The starting design was an 81-residue minibinder, modelled with its second and third helices and their connecting loop lying against a helical surface of the target, a DUF1761-domain-containing protein from Glomeraceae. All structures and effects described here are computed predictions, and none was tested experimentally.

Target sequence: MFFVPHVKLSALFVGAAIEHVAAALIYGPLFGKKWLKAMNKDKHTDKWFPENAETMKYRFIGAFILSTLQSYFTGLLLNLTNAQTNAQAFQLGMFLFLGWTIPDIGVGYIWESRPSTLGYIKALRMFINTVGVSIAMFNWGTK

Starting binder sequence: SPPPTPLQKRAKAAREKLAAILDDPDANPTPDEAEGDFFEVLGLLFEAIFDDDLSLETISLLTQAFFKAVERLADADDRAN

Computed backbone of the complex, before any changes:
Amino acid sequence: MFFVPHVKLSALFVGAAIEHVAAALIYGPLFGKKWLKAMNKDKHTDKWFPENAETMKYRFIGAFILSTLQSYFTGLLLNLTNAQTNAQAFQLGMFLFLGWTIPDIGVGYIWESRPSTLGYIKALRMFINTVGVSIAMFNWGTK
Amino acid sequence: SPPPTPLQKRAKAAREKLAAILDDPDANPTPDEAEGDFFEVLGLLFEAIFDDDLSLETISLLTQAFFKAVERLADADDRAN
């Protein structure tokens, strides 16, 4: 049986909010054009984007659930590793990023033939989702 | 103030190199060169996991270098394709 320490409910919203804002900035004004270009290459069409608002609603709900799940496990890891400083929270985020996220992006490039630009934009978003969320959860979620 | 650590010096150098490339309208790195710079920054980030005295300044420099490396790499890939 896994020993499961507490994670504050309000911290989950902070984590989910950070992930949502980061996605809005990265896929909007910062890298949105480059992202769409890479997705068109990956799909071999420019007609892959959802055509109706109803599917977008389910996509946002799903994204919120996934963001909350990631924030929850990040908070659990901060407690299990007994992170005491912002540097340690940063190091935990980097552990997740380099140990899991980067290899998964690499698998997408190597075995799924994903355009490299798609992987690099994803790496940027996931750096925030691991490192940024870890620091935020440390300051608001586990104290 | 204490002198910068070797990691801090390398993080600063990486940030400055990438900033210079991004600010130079005549710079035209290949995707391979930009990829090399990206993985160099990943290496510095990996070293930071094991730094017993990791400073906020070093964290900031590494974060800035990483963001610049991604921006440069995506731009280089666009030009090549």

The centre of the interface was hydrophobic, with binder Thr63, Phe66, Phe67 and Val70 covering the region around target Leu124 and Phe127. At one end, binder Leu54 and Ile59 met target Phe90, and the nearby binder backbone hydrogen-bonded to target Gln91. At the other, binder Asp78 lay against target Lys34 and Lys37.

The first variant combined F66V and A74L in helix 3. Phe66 had touched target Phe97, Ala123, Leu124 and Phe127, and Ala74 had touched target Phe31 and Lys34. The changes left the predicted hold much tighter, and this variant became the parent sequence. Val66 kept only Leu124, whereas Leu74 additionally reached target Thr117, Tyr120 and Ile121. Leucine plausibly filled space that alanine left empty, although the two effects were not separated.

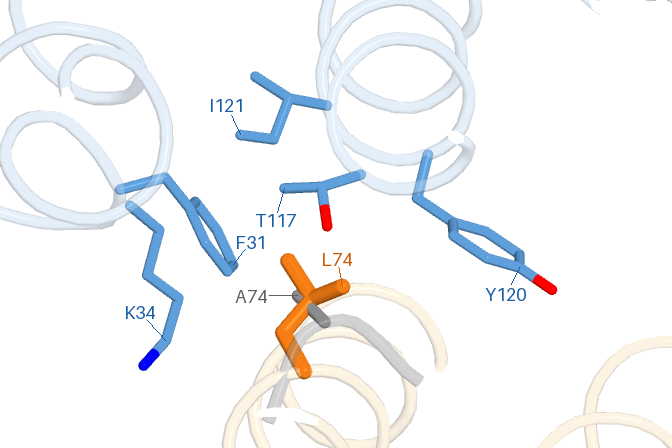
A74L beside target Phe31, Lys34, Thr117, Tyr120 and Ile121, with the old side chain gray, the new one orange and target residues blue. Here and below, any dashes link polar atoms that lie close in one sampled model; the text follows the consensus of the predictions, so the two can differ.

L54Y and D78N altered the loop leucine resting on target Ala87 and Phe90 and the aspartate salt-bridged to target Lys34 and Lys37. This variant was predicted to bind far worse than the parent sequence. No reliable placement emerged, so crowding at the loop and loss of charge pairing remained conjectures.

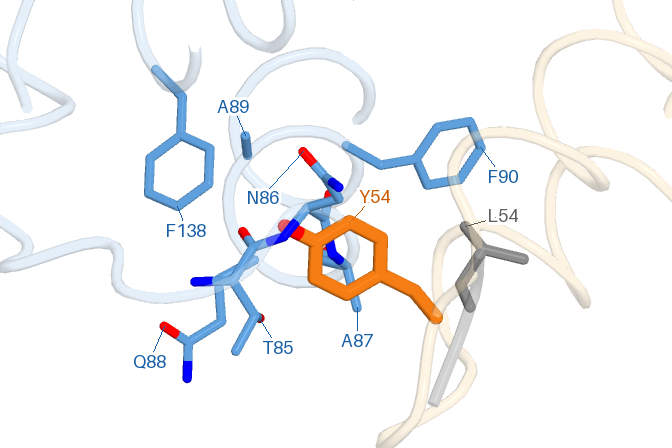
L54Y laid onto the earlier design's pose, near target Asn86, Ala87 and Phe90.

L56E and D78F lay at opposite ends of helix 3, where Leu56 touched target Asn86 and Asp78 paired with the two target lysines. In the model, they hurt binding badly. Glu56 gained a hydrogen bond to Asn86, but Phe78 merely rested against the lysines, suggesting that neither contact made up for the lost salt bridges.

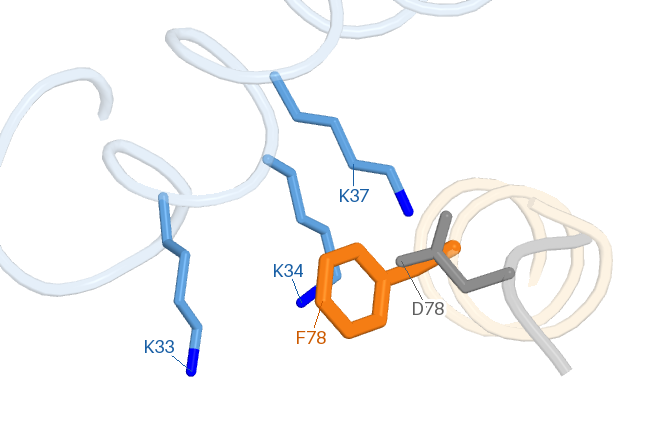
D78F beside target Lys33, Lys34 and Lys37.

F67W and L74F enlarged two helix 3 residues. Phe67 had contacted target Ile26, Leu30, Phe31, Leu124 and Ile128, while Leu74 sat between target Phe31 and Tyr120. With both included, the binder was expected to fall far short of the parent sequence. The new rings kept the same partners, but salt bridges from binder Asp75 to target Lys34 and from binder Asp78 to target Lys37 disappeared, while binder Asp77 gained one. The added bulk may have displaced the helix end.

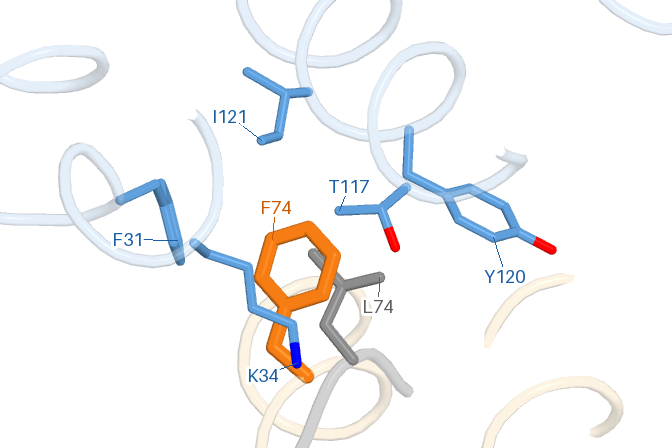
L74F among target Phe31, Lys34, Thr117, Tyr120 and Ile121.

L45G removed a helix 2 side chain that touched target Phe127, and R72V replaced a helix 3 residue with no lasting target contact. Grafting them onto the parent sequence improved its predicted grip, and both were kept. Gly45 only grazed target Met94 and Leu98, and Val72 found no partner. The pose shifted, however, bringing binder Leu42 onto target Leu98 and Ile102, so the smaller residue may have let helix 2 settle differently.

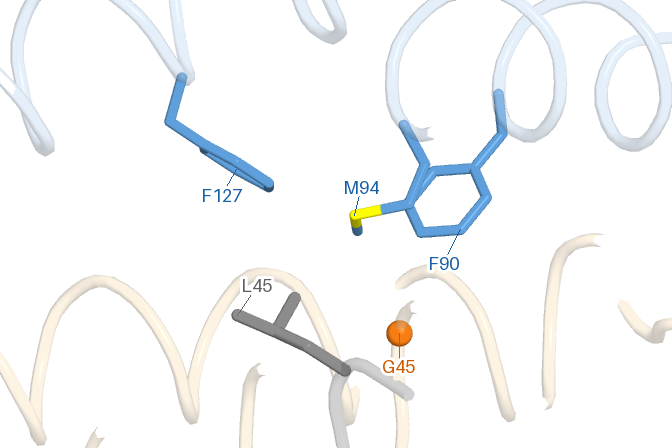
L45G near target Phe90, Met94 and Phe127.

T63S and V66Q changed two helix 3 residues that leaned on target Phe127. The variant's affinity was estimated to be far below that of the parent sequence. Ser63 scarcely reached the target, and Gln66 lay against target Leu124 instead. More polar side chains probably suited this hydrophobic patch poorly.

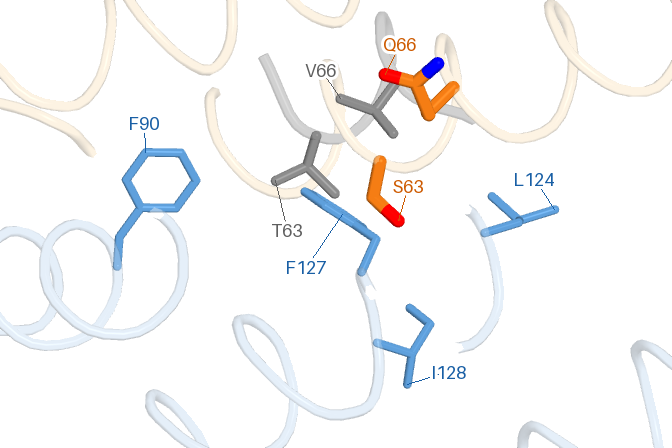
T63S and V66Q near target Phe90, Leu124, Phe127 and Ile128.

L42M and L54R replaced the helix 2 leucine on target Leu98 and Ile102 and the loop leucine on target Ala87, Phe90 and Gln91. They left the modelled hold much looser. The complex could not be placed with confidence, so contacts offered no explanation, though burying arginine's charge could be costly.

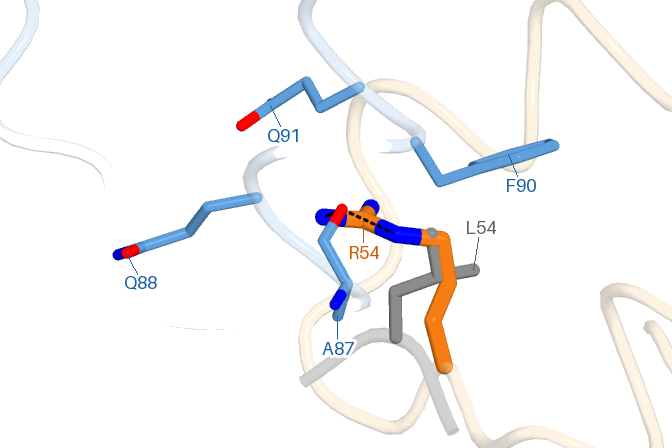
L54R near target Ala87, Gln88, Phe90 and Gln91.

D52P changed a loop residue without a regular target partner, and L73A shortened a helix 3 residue lying on target Tyr120. This variant was predicted to bind better and became the parent sequence. Pro52 likewise had no partner, and Ala73 still touched Tyr120. That ring regained contact with binder Phe38 but lost its hydrogen bond to binder Glu35, while binder Asp77 bonded to the backbone of target Thr117. Proline may have stiffened the loop, or alanine may have allowed a closer approach.

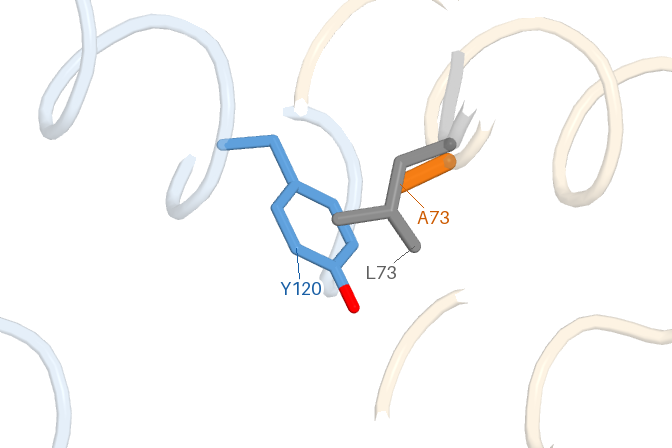
L73A beside target Tyr120.

E35M and V66F replaced a helix 2 glutamate that skimmed target Tyr120 and the valine on target Phe127. As computed, they neither helped nor hurt binding, and were not retained. Met35 reached target Tyr109 and Phe66 recovered its original partners, but binder Phe67 lost target Ile128. Broader contact apparently brought no net benefit.

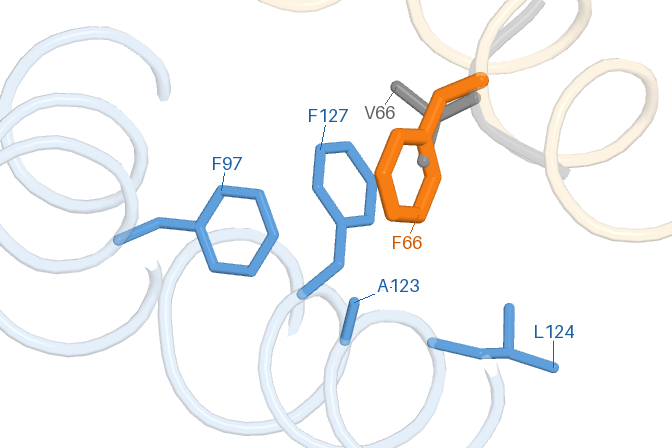
V66F among target Phe97, Ala123, Leu124 and Phe127.

E35A and F46L trimmed helix 2 at the same glutamate and at a phenylalanine on target Leu98. With these included, the binder was expected to track the parent sequence closely, and the parent was kept. Ala35 still skimmed target Tyr120 and Leu46 still met Leu98, suggesting that neither original side chain was essential.

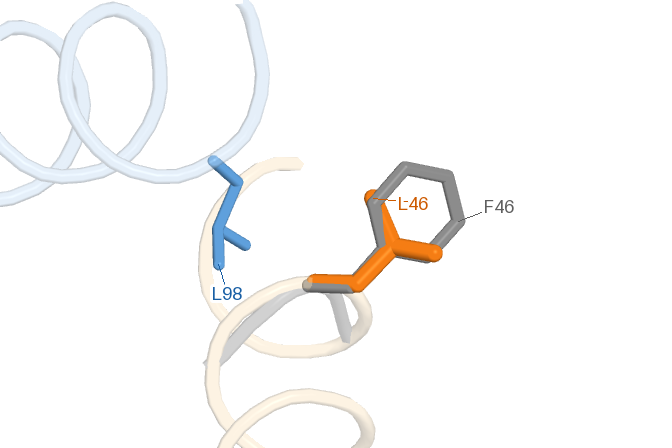
F46L beside target Leu98.

G45E and A73I enlarged the glycine near target Met94 and Leu98 and the alanine on target Tyr120. Adding them loosened the predicted grip. Glu45 met target Met94 and Phe127 and Ile73 stayed on Tyr120, but binder Leu42 and Phe46 both left Leu98. This fitted the idea that a large residue at position 45 keeps Leu42 away from the target.

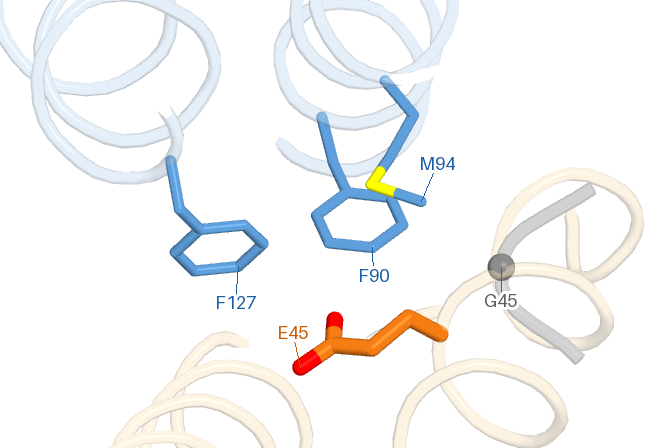
G45E near target Phe90, Met94 and Phe127.

L54F in the loop and L62K in helix 3 replaced two leucines that shared target Phe90. Affinity was estimated to be much lower than for the parent sequence. Both new residues still touched Phe90, but Phe54 lost target Gln91 and binder Ile59 lost target Ala87. A rigid ring, a charge beside nonpolar surface, or both may have disturbed the cluster.

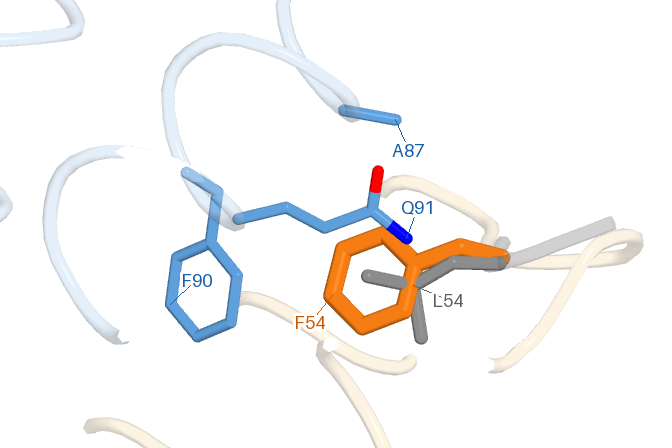
L54F beside target Ala87, Phe90 and Gln91.

F46A and V66F removed the ring on target Leu98 and enlarged the valine on target Phe127. They left the predicted hold about as it was and were not carried forward. Ala46 only brushed Leu98, while Phe66 again spread across target Phe97, Ala123, Leu124 and Phe127. Both positions seemed tolerant of size, although opposing effects could have cancelled.

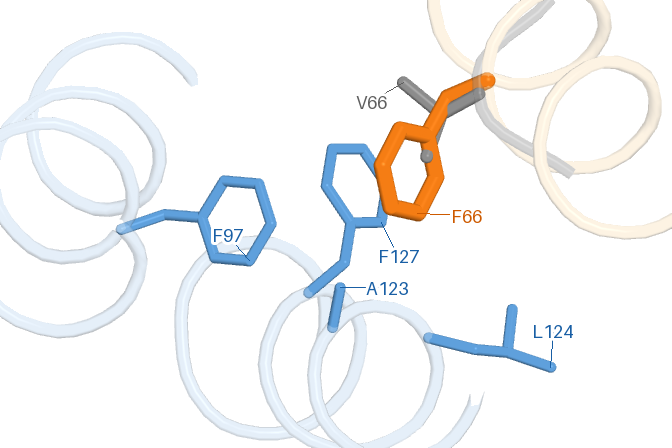
V66F with target Phe97, Ala123, Leu124 and Phe127.

A48L and I59L flanked the loop, where the Ala48 backbone bonded to target Gln91 and Ile59 touched target Ala87 and Phe90. The variant bound worse than the parent sequence in the model. Both leucines met Phe90, and Leu59 exchanged Ala87 for target Ile135. Binder residues 48 and 51 lost their backbone hydrogen bonds to Gln91, which perhaps outweighed the new packing.

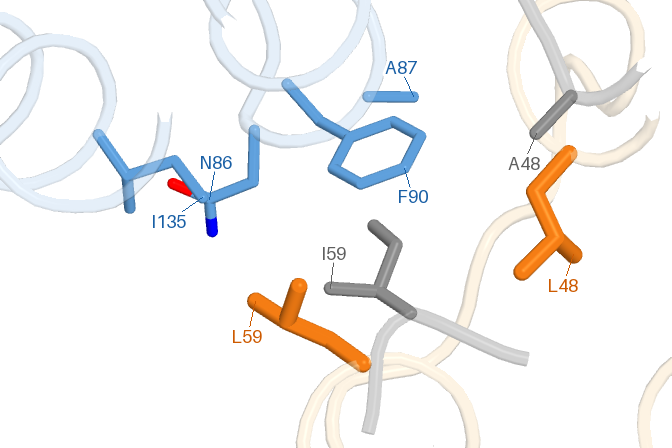
I59L and A48L near target Asn86, Ala87, Phe90 and Ile135.

L54H and L74F put rings in place of the leucine by target Ala87, Phe90 and Gln91 and the leucine between target Phe31 and Tyr120. They greatly hurt computed binding. His54 lost Phe90, and binder Ala48 and Asp51 no longer bonded to Gln91. Phe74 kept the leucine's partners and added target Lys34, so the visible disruption lay around the loop, though either change could have contributed.

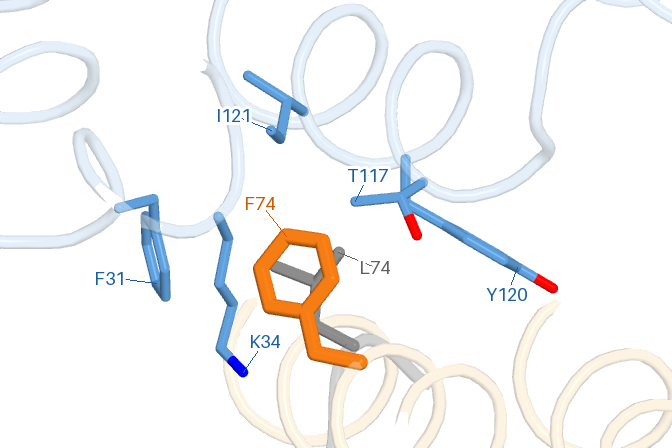
L74F with target Phe31, Lys34, Thr117, Tyr120 and Ile121.

L54Y and L62W substituted large aromatics for the two leucines on target Phe90. A binder carrying both was expected to underperform the parent sequence by a wide margin. Tyr54 hydrogen-bonded to the backbone of target Ala87, and Trp62 extended to target Met94 and Phe127. Yet the same backbone bonds to target Gln91 were lost, suggesting that bulk pushed the loop out of position.

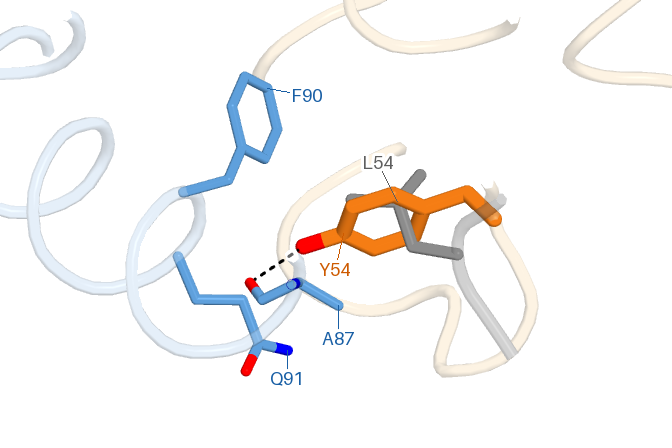
L54Y beside target Ala87, Phe90 and Gln91.

L54Y and I59N replaced two residues that each touched target Ala87 and Phe90. Introducing them greatly loosened the predicted grip. Tyr54 traded target Gln91 for Asn86, Asn59 touched only target Ile135, and binder Ala48 and Asp51 again lost their bonds to Gln91. Crowding and reduced hydrophobic cover were both plausible causes.

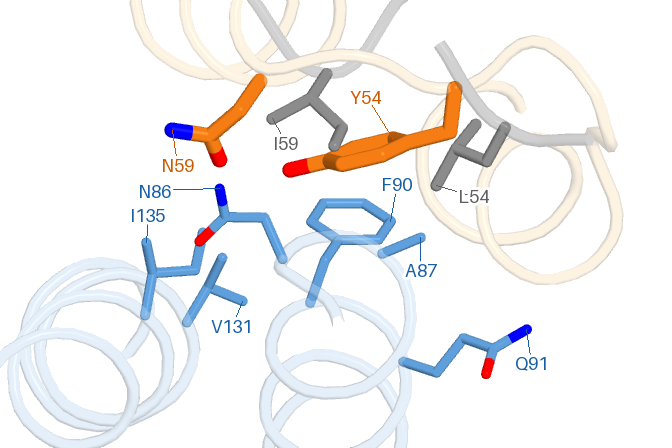
L54Y and I59N near target Asn86, Ala87, Phe90, Gln91 and Ile135.

The best design overall carried L45G, D52P, F66V, R72V, L73A and A74L. Its interface was modelled with confidence, and it was predicted to bind far better than the starting design.

Final binder sequence: SPPPTPLQKRAKAAREKLAAILDDPDANPTPDEAEGDFFEVLGLGFEAIFDPDLSLETISLLTQAVFKAVEVALDADDRAN

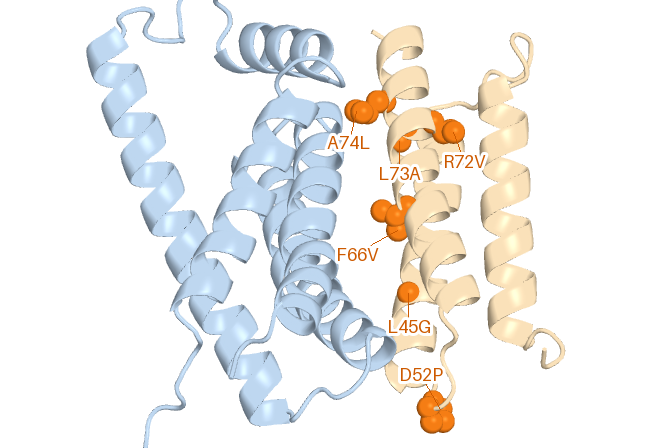
The whole final complex, with the target pale blue, the binder pale orange and side chains that differ from the start as orange spheres.

Because changes came in pairs, preferences at single positions remained inferences. The predictions favored aliphatic Leu54, Ile59 and Leu62 around target Phe90, with the backbone of binder residues 48, 49 and 51 bonded to target Gln91. Along helix 3, they favored Thr63, Phe67, Val70 and either valine or phenylalanine at 66 over target Leu124 and Phe127, followed by Leu74 between target Phe31 and Tyr120 and aspartates facing target Lys34 and Thr117. Small residues were preferred at binder positions 45 and 73, with Leu42 reaching target Leu98, whereas binder positions 35 and 46 were permissive. The predictions argued against rings or charge at 54, larger aromatics at 67 and 74, added polarity in the hydrophobic centre, and removal of the negative charge at 78.